# Designing a nanobody against a Nitriliruptor sigma factor

This site poses a problem of mixed chemistry. Its helices display hydrophobic side chains among polar and charged ones, so a binder must cover the greasy surface without stranding neighbouring groups that prefer water. The target is a sigma factor from Nitriliruptor, possibly a single domain of it, and the binder is a 112-residue nanobody. All structures and binding outcomes here are computed predictions, not measurements.

Target sequence: MSRQEDRNDELLIAVGAGDHQALTILYGHVAGIVYANILRALHDGSRADTVTEEAFFEVWRRASRFDPSRTPAVIWILDLAHQLAAEHNRYDDARAAARPQGPGGGPQEPDDGPKEPGDGRRTTSASV

Starting nanobody: EVQLVESGGGLVQAGGSLRLSCVASGITISGRNMAWYRQPPGNERDWVATILPDGTYYADSVKGRFTVSRDNAKNTLYLQMNSLEPEDTATYYCWDFESQIWGQGTLVTVSS

This is the structural model for those sequences.
Amino acid sequence: MSRQEDRNDELLIAVGAGDHQALTILYGHVAGIVYANILRALHDGSRADTVTEEAFFEVWRRASRFDPSRTPAVIWILDLAHQLAAEHNRYDDARAAARPQGPGGGPQEPDDGPKEPGDGRRTTSASV
Amino acid sequence: EVQLVESGGGLVQAGGSLRLSCVASGITISGRNMAWYRQPPGNERDWVATILPDGTYYADSVKGRFTVSRDNAKNTLYLQMNSLEPEDTATYYCWDFESQIWGQGTLVTVSS
């Protein structure tokens, strides 16, 4: 158990140093748990697939910020995936309800891994 | 509409125990990914523990001393803190991964 968590930490550090092979291995270790948890949140397999893929794209982009003394890699990645899932829900809510302001508005500052979900202001975050 | 309200903080002597509660409204916590964070005075928020449907994770500094759990009937997340040390002094926050909502925090002060 903890040996796998340590190895995922080392893999994520290597991803932050530009190691593509480390990302492939890390994906194999972690993508299943990410998908399962996002599926519970979204209740939609296609959307959970999309968010999981986007999460690992963002892992590649942000891994240099990962600090293993602060959080385990799996938690860091899972928090990032949930941030993306929340953006998907806000987009769908805005289209369906045409409501002015949702209760989950505004940036929040959890210090855990990936930073603000300001990506919700860019309408095509997934097309990068 | 989603609210998380932490309670159970206070002053405790080193070696003592406290149980923090986080009561949720506007969501049902069963099956959700939730976490505890803490912010020591003058420092950034640090991750403490996460509960997933399939397991729990702990920061090295609290492993073996702290236990995260939930009571689905009360819609409440708990943090049992044993063998408290002065370094555990912080404001403790509950976090819901899906809604991205923090609670307001509860202060824990551990004295020598």

Numbering runs sequentially along each chain, not by an antibody scheme. In the starting model, the binder's Trp47, Thr50, Leu52, Tyr57 and Phe97 gather around the target's hydrophobic patch of Val74, Ile75 and Leu78. Each trial makes one mutation in the best design so far and is judged against that design. Only improvements are carried forward.

Trial 1. The mutation under evaluation is lysine in place of Asn33, and the result is predicted to be a far looser binder. Asn33, in the binder's CDR1 loop, hydrogen-bonds to the target's Asn37 and His82. With lysine, the nanobody cannot be placed reliably. A long, charged side chain may fit this spot poorly.

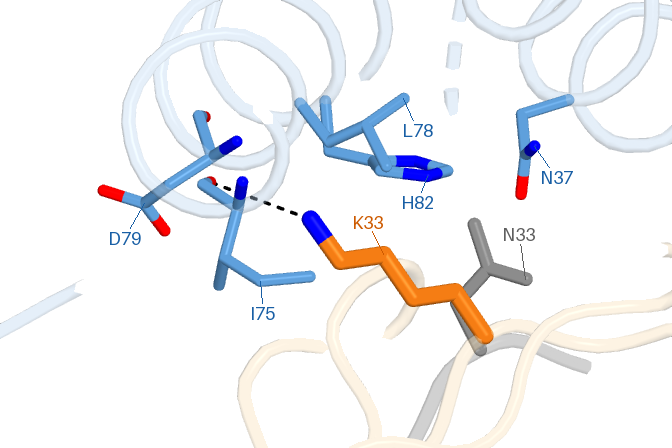
Lysine (orange) in place of the binder's Asn33 (gray), with target residues including Asn37, Asp79 and His82 in blue. Dashes in these pictures mark polar contacts in a single prediction; some don't hold up in repeat predictions, and the text doesn't count them.

Trial 2. The variant with tryptophan in place of Asn33, modelled with the target, appears to bind far more weakly. Again, no dependable binding geometry emerges. Lysine and tryptophan differ chemically but are both large, which suggests limited room beside the target's Asn37.

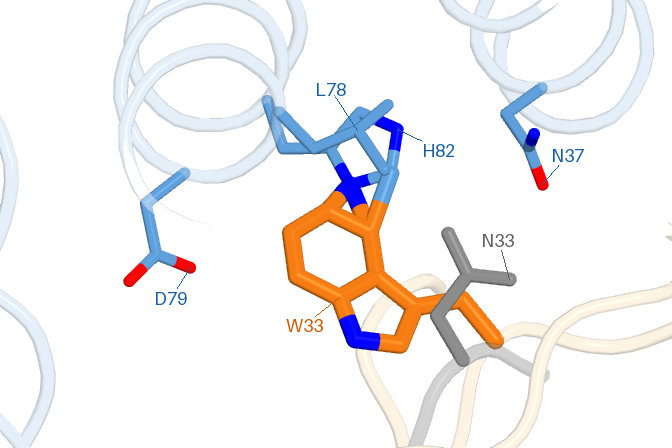
Tryptophan in place of Asn33, with the target's Asn37, Leu78, Asp79 and His82.

Trial 3. The prediction for alanine in place of Glu98: a neutral change. Glu98, in CDR3, rests against the target's Ala41. Alanine only grazes Ala41, His82 and Ala86 in a shifted pose, so the glutamate probably contributes little.

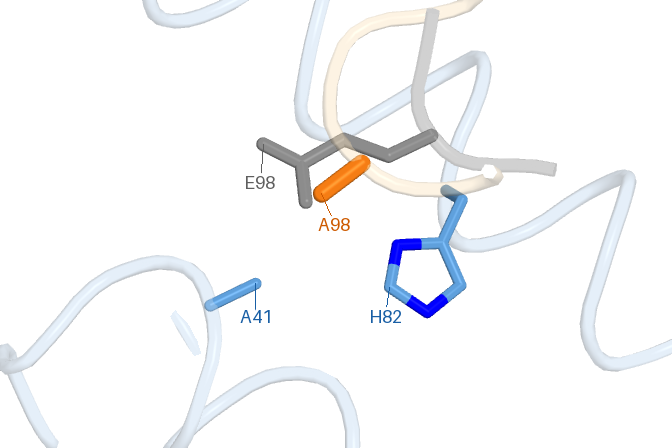
Alanine in place of Glu98, with the target's Ala41 and His82.

Trial 4. With valine in place of Ile101, the nanobody is expected to bind just as tightly. The pose moves, but neither side chain at this CDR3 position keeps contact with the target, which may explain the indifference.

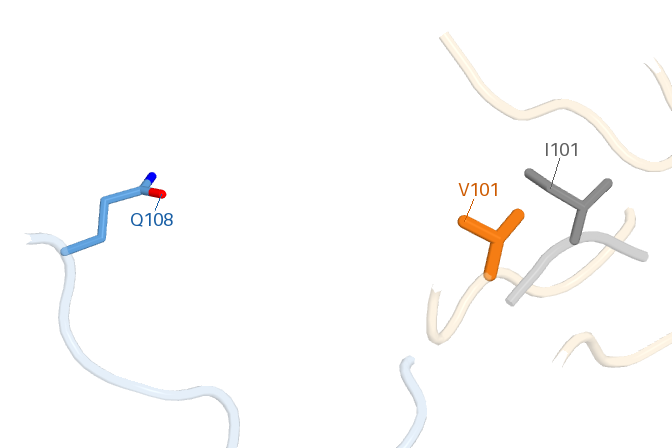
Valine in place of Ile101, with the target's Gln108.

Trial 5. Here the mutation is leucine in place of Phe97, and predicted binding is about as tight as before. The CDR3 ring lies across the target's Ile75, Leu78, Asp79 and His82, whereas leucine retains only His82. Apparently neither the ring nor its full reach is essential.

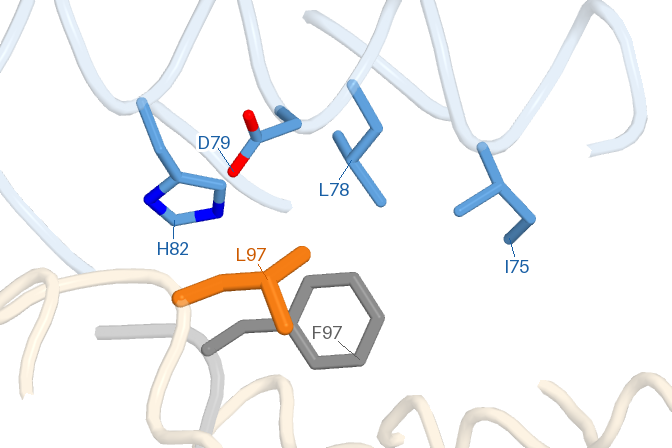
Leucine in place of Phe97, with the target's Ile75, Leu78, Asp79 and His82.

Trial 6. Modelled in the complex, the variant with arginine in place of Tyr57 seems a weaker binder. Tyr57, in CDR2, lies against the target's Glu5, Val74 and Ile75. Arginine could in principle pair with Glu5, but the model finds no trustworthy arrangement. The ring's cover of the hydrophobic residues may matter more.

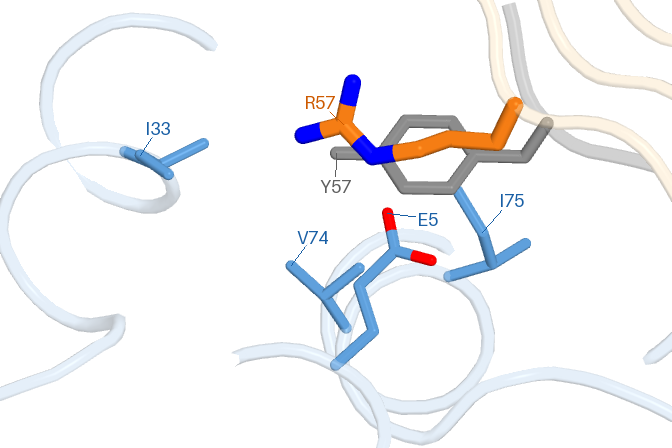
Arginine in place of Tyr57, with the target's Glu5, Ile33, Val74 and Ile75.

Trial 7. The computed verdict on serine in place of Asn33: an improvement. Serine keeps the hydrogen bond to the target's Asn37 and gives up the one to His82. The contacts alone do not explain the gain, though a compact hydroxyl side chain may sit more easily than the amide. This becomes the best design so far.

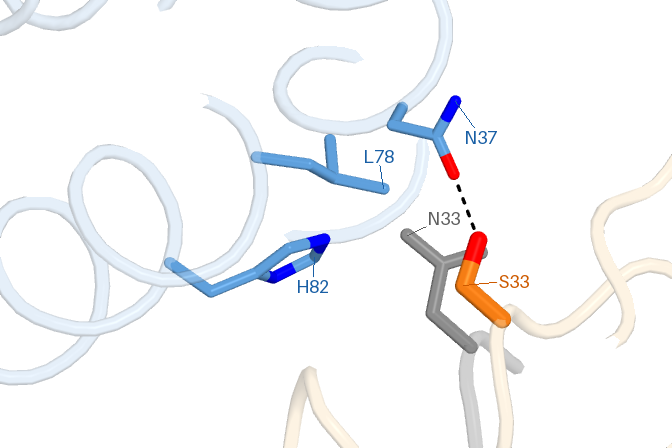
Serine in place of Asn33, with the target's Asn37, Leu78 and His82.

Trial 8. With valine in place of Phe97, the nanobody is expected to bind far less tightly. In the Ser33 design the ring meets the target's Asp79 and His82, while valine leaves the binder's placement uncertain. Since leucine is tolerated, valine may be too short or branch too near the backbone.

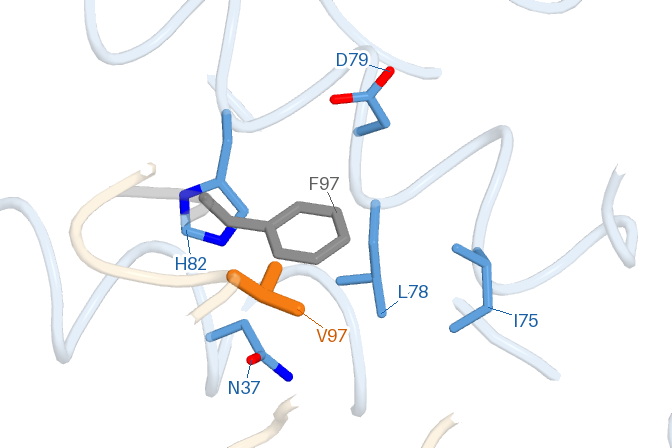
Valine in place of Phe97, with target residues including Leu78, Asp79 and His82.

Trial 9. This trial evaluates tyrosine in place of Leu52, and the result is a far looser binder in the prediction. Leu52, in CDR2, touches the target's Leu78. Tyrosine reaches Ile75 too, but the pose shifts and the binder's Tyr57 loses Val74 and Ile75. New contacts appear, including backbone hydrogen bonds from the binder's Gly31 and Phe97 to the target's Arg40 and His82, respectively. These seemingly cannot repay the loss over the hydrophobic patch.

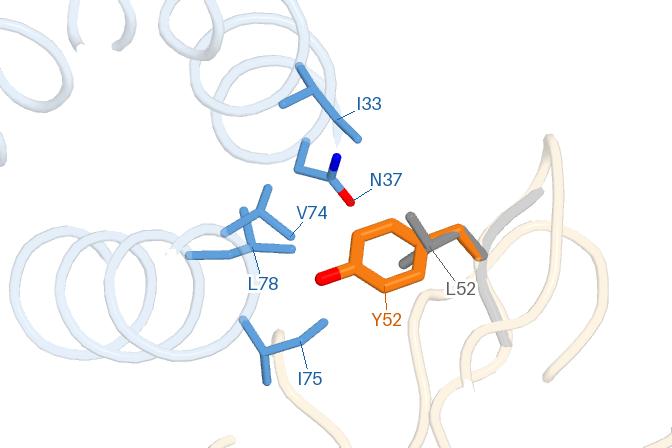
Tyrosine in place of Leu52, with the earlier binder overlaid on the new pose and target residues including Val74, Ile75 and Leu78.

Trial 10. The modelled variant with arginine in place of Gln100 looks like a stronger binder. Both CDR3 side chains lie against the target's Gln83, but arginine, in an adjusted pose, adds a salt bridge to Asp79. That charge pairing is the likely source of the gain, and Arg100 is carried forward with Ser33.

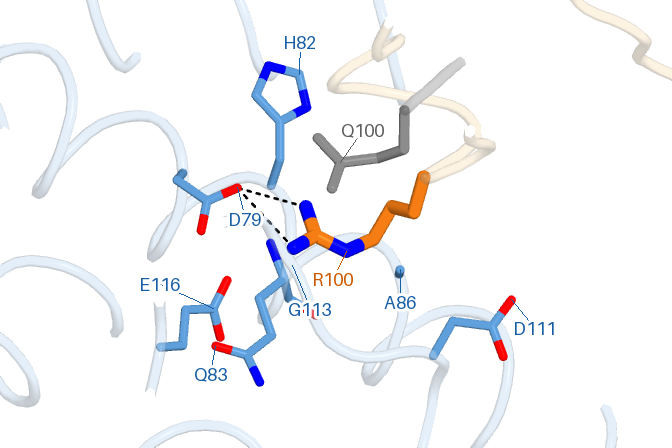
Arginine in place of Gln100, with target residues including Asp79, His82, Gln83 and Ala86.

Trial 11. The prediction for threonine in place of Ser33: an improvement. The hydrogen bond to the target's Asn37 persists, and the pose shifts, with the binder's Phe97 regaining the target's Leu78. Threonine's extra methyl group may help the surfaces settle together. The best design so far now carries Thr33 and Arg100.

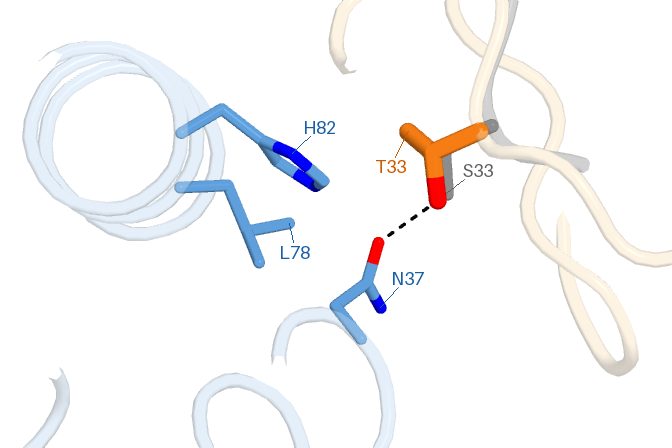
Threonine in place of Ser33, with the target's Asn37, Leu78 and His82.

Trial 12. With alanine in place of Glu98 in this newer design, binding is expected to be just as tight. As in trial 3, the pose moves, and contact with the target's Ala41 gives way to a light brush with Ala41, His82 and Ala86. Glu98 stays, though it again seems dispensable.

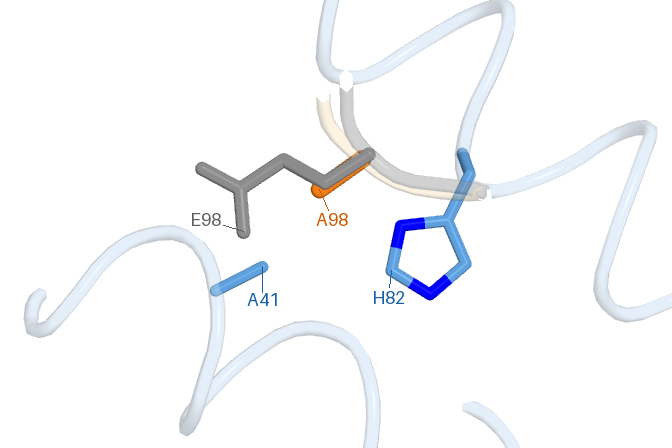
Alanine in place of Glu98, with the earlier binder overlaid on the new pose beside the target's Ala41 and His82.

Trial 13. Under evaluation is valine in place of Phe97, now alongside Thr33 and Arg100, and predicted binding is far looser. Valine keeps the target's His82 but loses Ile75, Leu78 and Asp79. Leucine loses the same partners harmlessly in trial 5, so the contacts do not explain the difference. Side-chain length or shape remains a plausible cause.

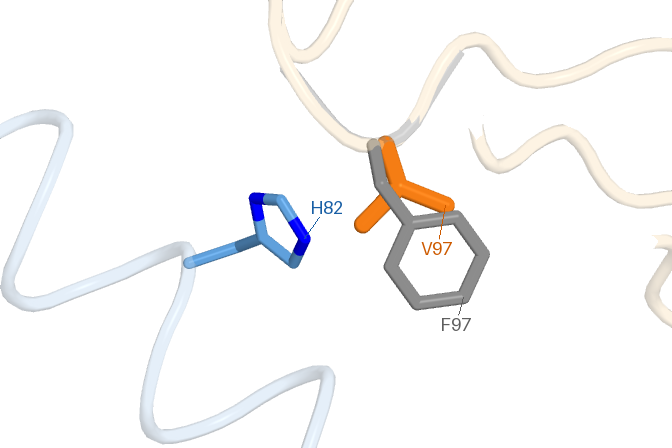
Valine in place of Phe97, with the earlier binder overlaid on the new pose beside the target's His82.

Trial 14. The variant with alanine in place of Tyr57 appears weaker when modelled with the target. In a shifted pose, alanine loses the target's Val74 and only skims Glu5 and Ile75. Together with trial 6, this suggests that the broad ring provides useful cover.

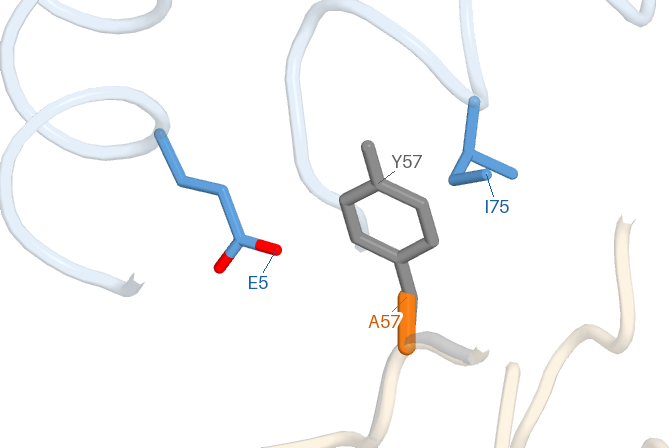
Alanine in place of Tyr57, with the earlier binder overlaid on the new pose beside the target's Glu5 and Ile75.

Trial 15. The computed verdict on leucine in place of Thr33: a neutral change. Leucine cannot make threonine's hydrogen bond, but it nestles against the target's Asn37 and Leu78, while the binder's Phe97 loses Leu78. The new packing seems to offset the losses, so this position need not be polar. Thr33 stays.

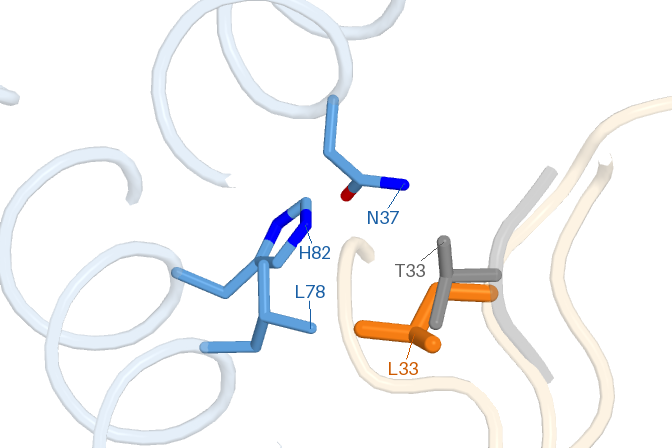
Leucine in place of Thr33, with the target's Asn37, Leu78 and His82.

Trial 16. With tyrosine in place of Phe97, the nanobody is expected to bind about as tightly. The pose shifts, and the ring keeps the target's Asp79 and His82 while leaving Ile75 and Leu78. As with leucine, sufficient bulk near His82 may be enough. Phe97 is retained.

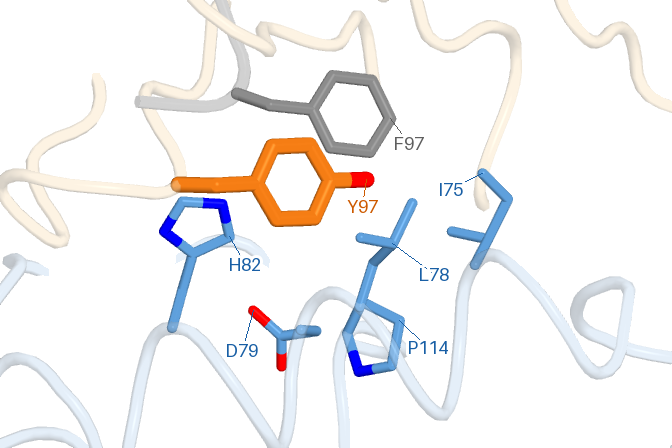
Tyrosine in place of Phe97, with target residues including Ile75, Leu78, Asp79 and His82.

Trial 17. The mutation here is glycine in place of Thr50, and the result is predicted to be a looser binder. Thr50, in CDR2, sits against the target's Ile75, whereas glycine makes no lasting contact. The binder's Tyr57 also loses Ile75, and its Phe97 loses Leu78, so threonine may support the packing around it.

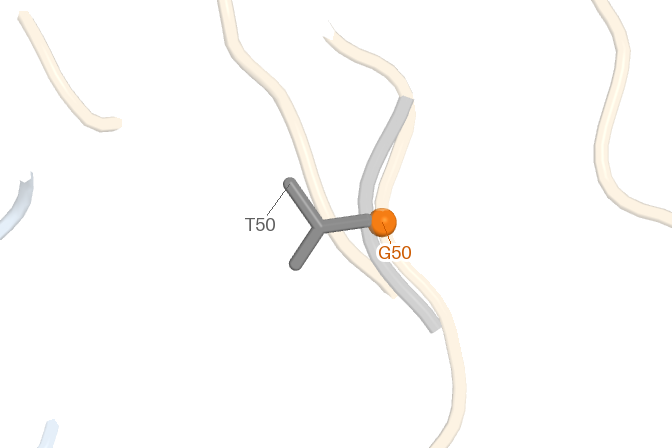
Glycine in place of Thr50, with the earlier binder overlaid on the new pose.

The best design overall comes from trial 11, with threonine in place of Asn33 and arginine in place of Gln100. It is predicted to bind far better than the starting nanobody, and its interface is modelled with confidence.

Final nanobody: EVQLVESGGGLVQAGGSLRLSCVASGITISGRTMAWYRQPPGNERDWVATILPDGTYYADSVKGRFTVSRDNAKNTLYLQMNSLEPEDTATYYCWDFESRIWGQGTLVTVSS

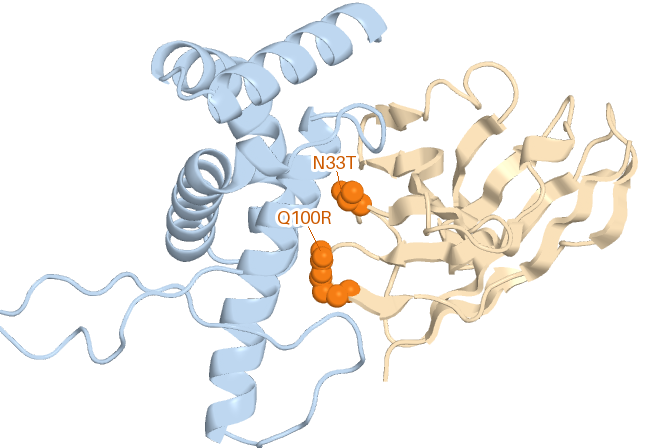
The whole final complex, with the target pale blue, the binder pale orange, and the binder's Thr33 and Arg100 as orange spheres.

The predictions favor a binder that keeps the target's hydrophobic patch covered, using an aromatic ring at binder position 57, threonine at 50 and leucine at 52. Position 97 suits a substantial, largely hydrophobic side chain such as phenylalanine, leucine or tyrosine. Position 33 does best with modest size, whether threonine hydrogen-bonding to the target's Asn37 or leucine resting against it. Position 100 benefits from arginine that reaches the target's Asp79, while positions 98 and 101 are indifferent to the mutations tried.

In the final model, the binder's framework also contributes. Its Trp47 covers the target's Thr71, Pro72 and Ile75, its Glu44 and Asp46 pair with Arg70, and its Lys63 pairs with Glu5, although no trial tests these contacts. The predictions argue against lysine or tryptophan at binder position 33, glycine at 50, tyrosine at 52, arginine or alanine at 57, and valine at 97.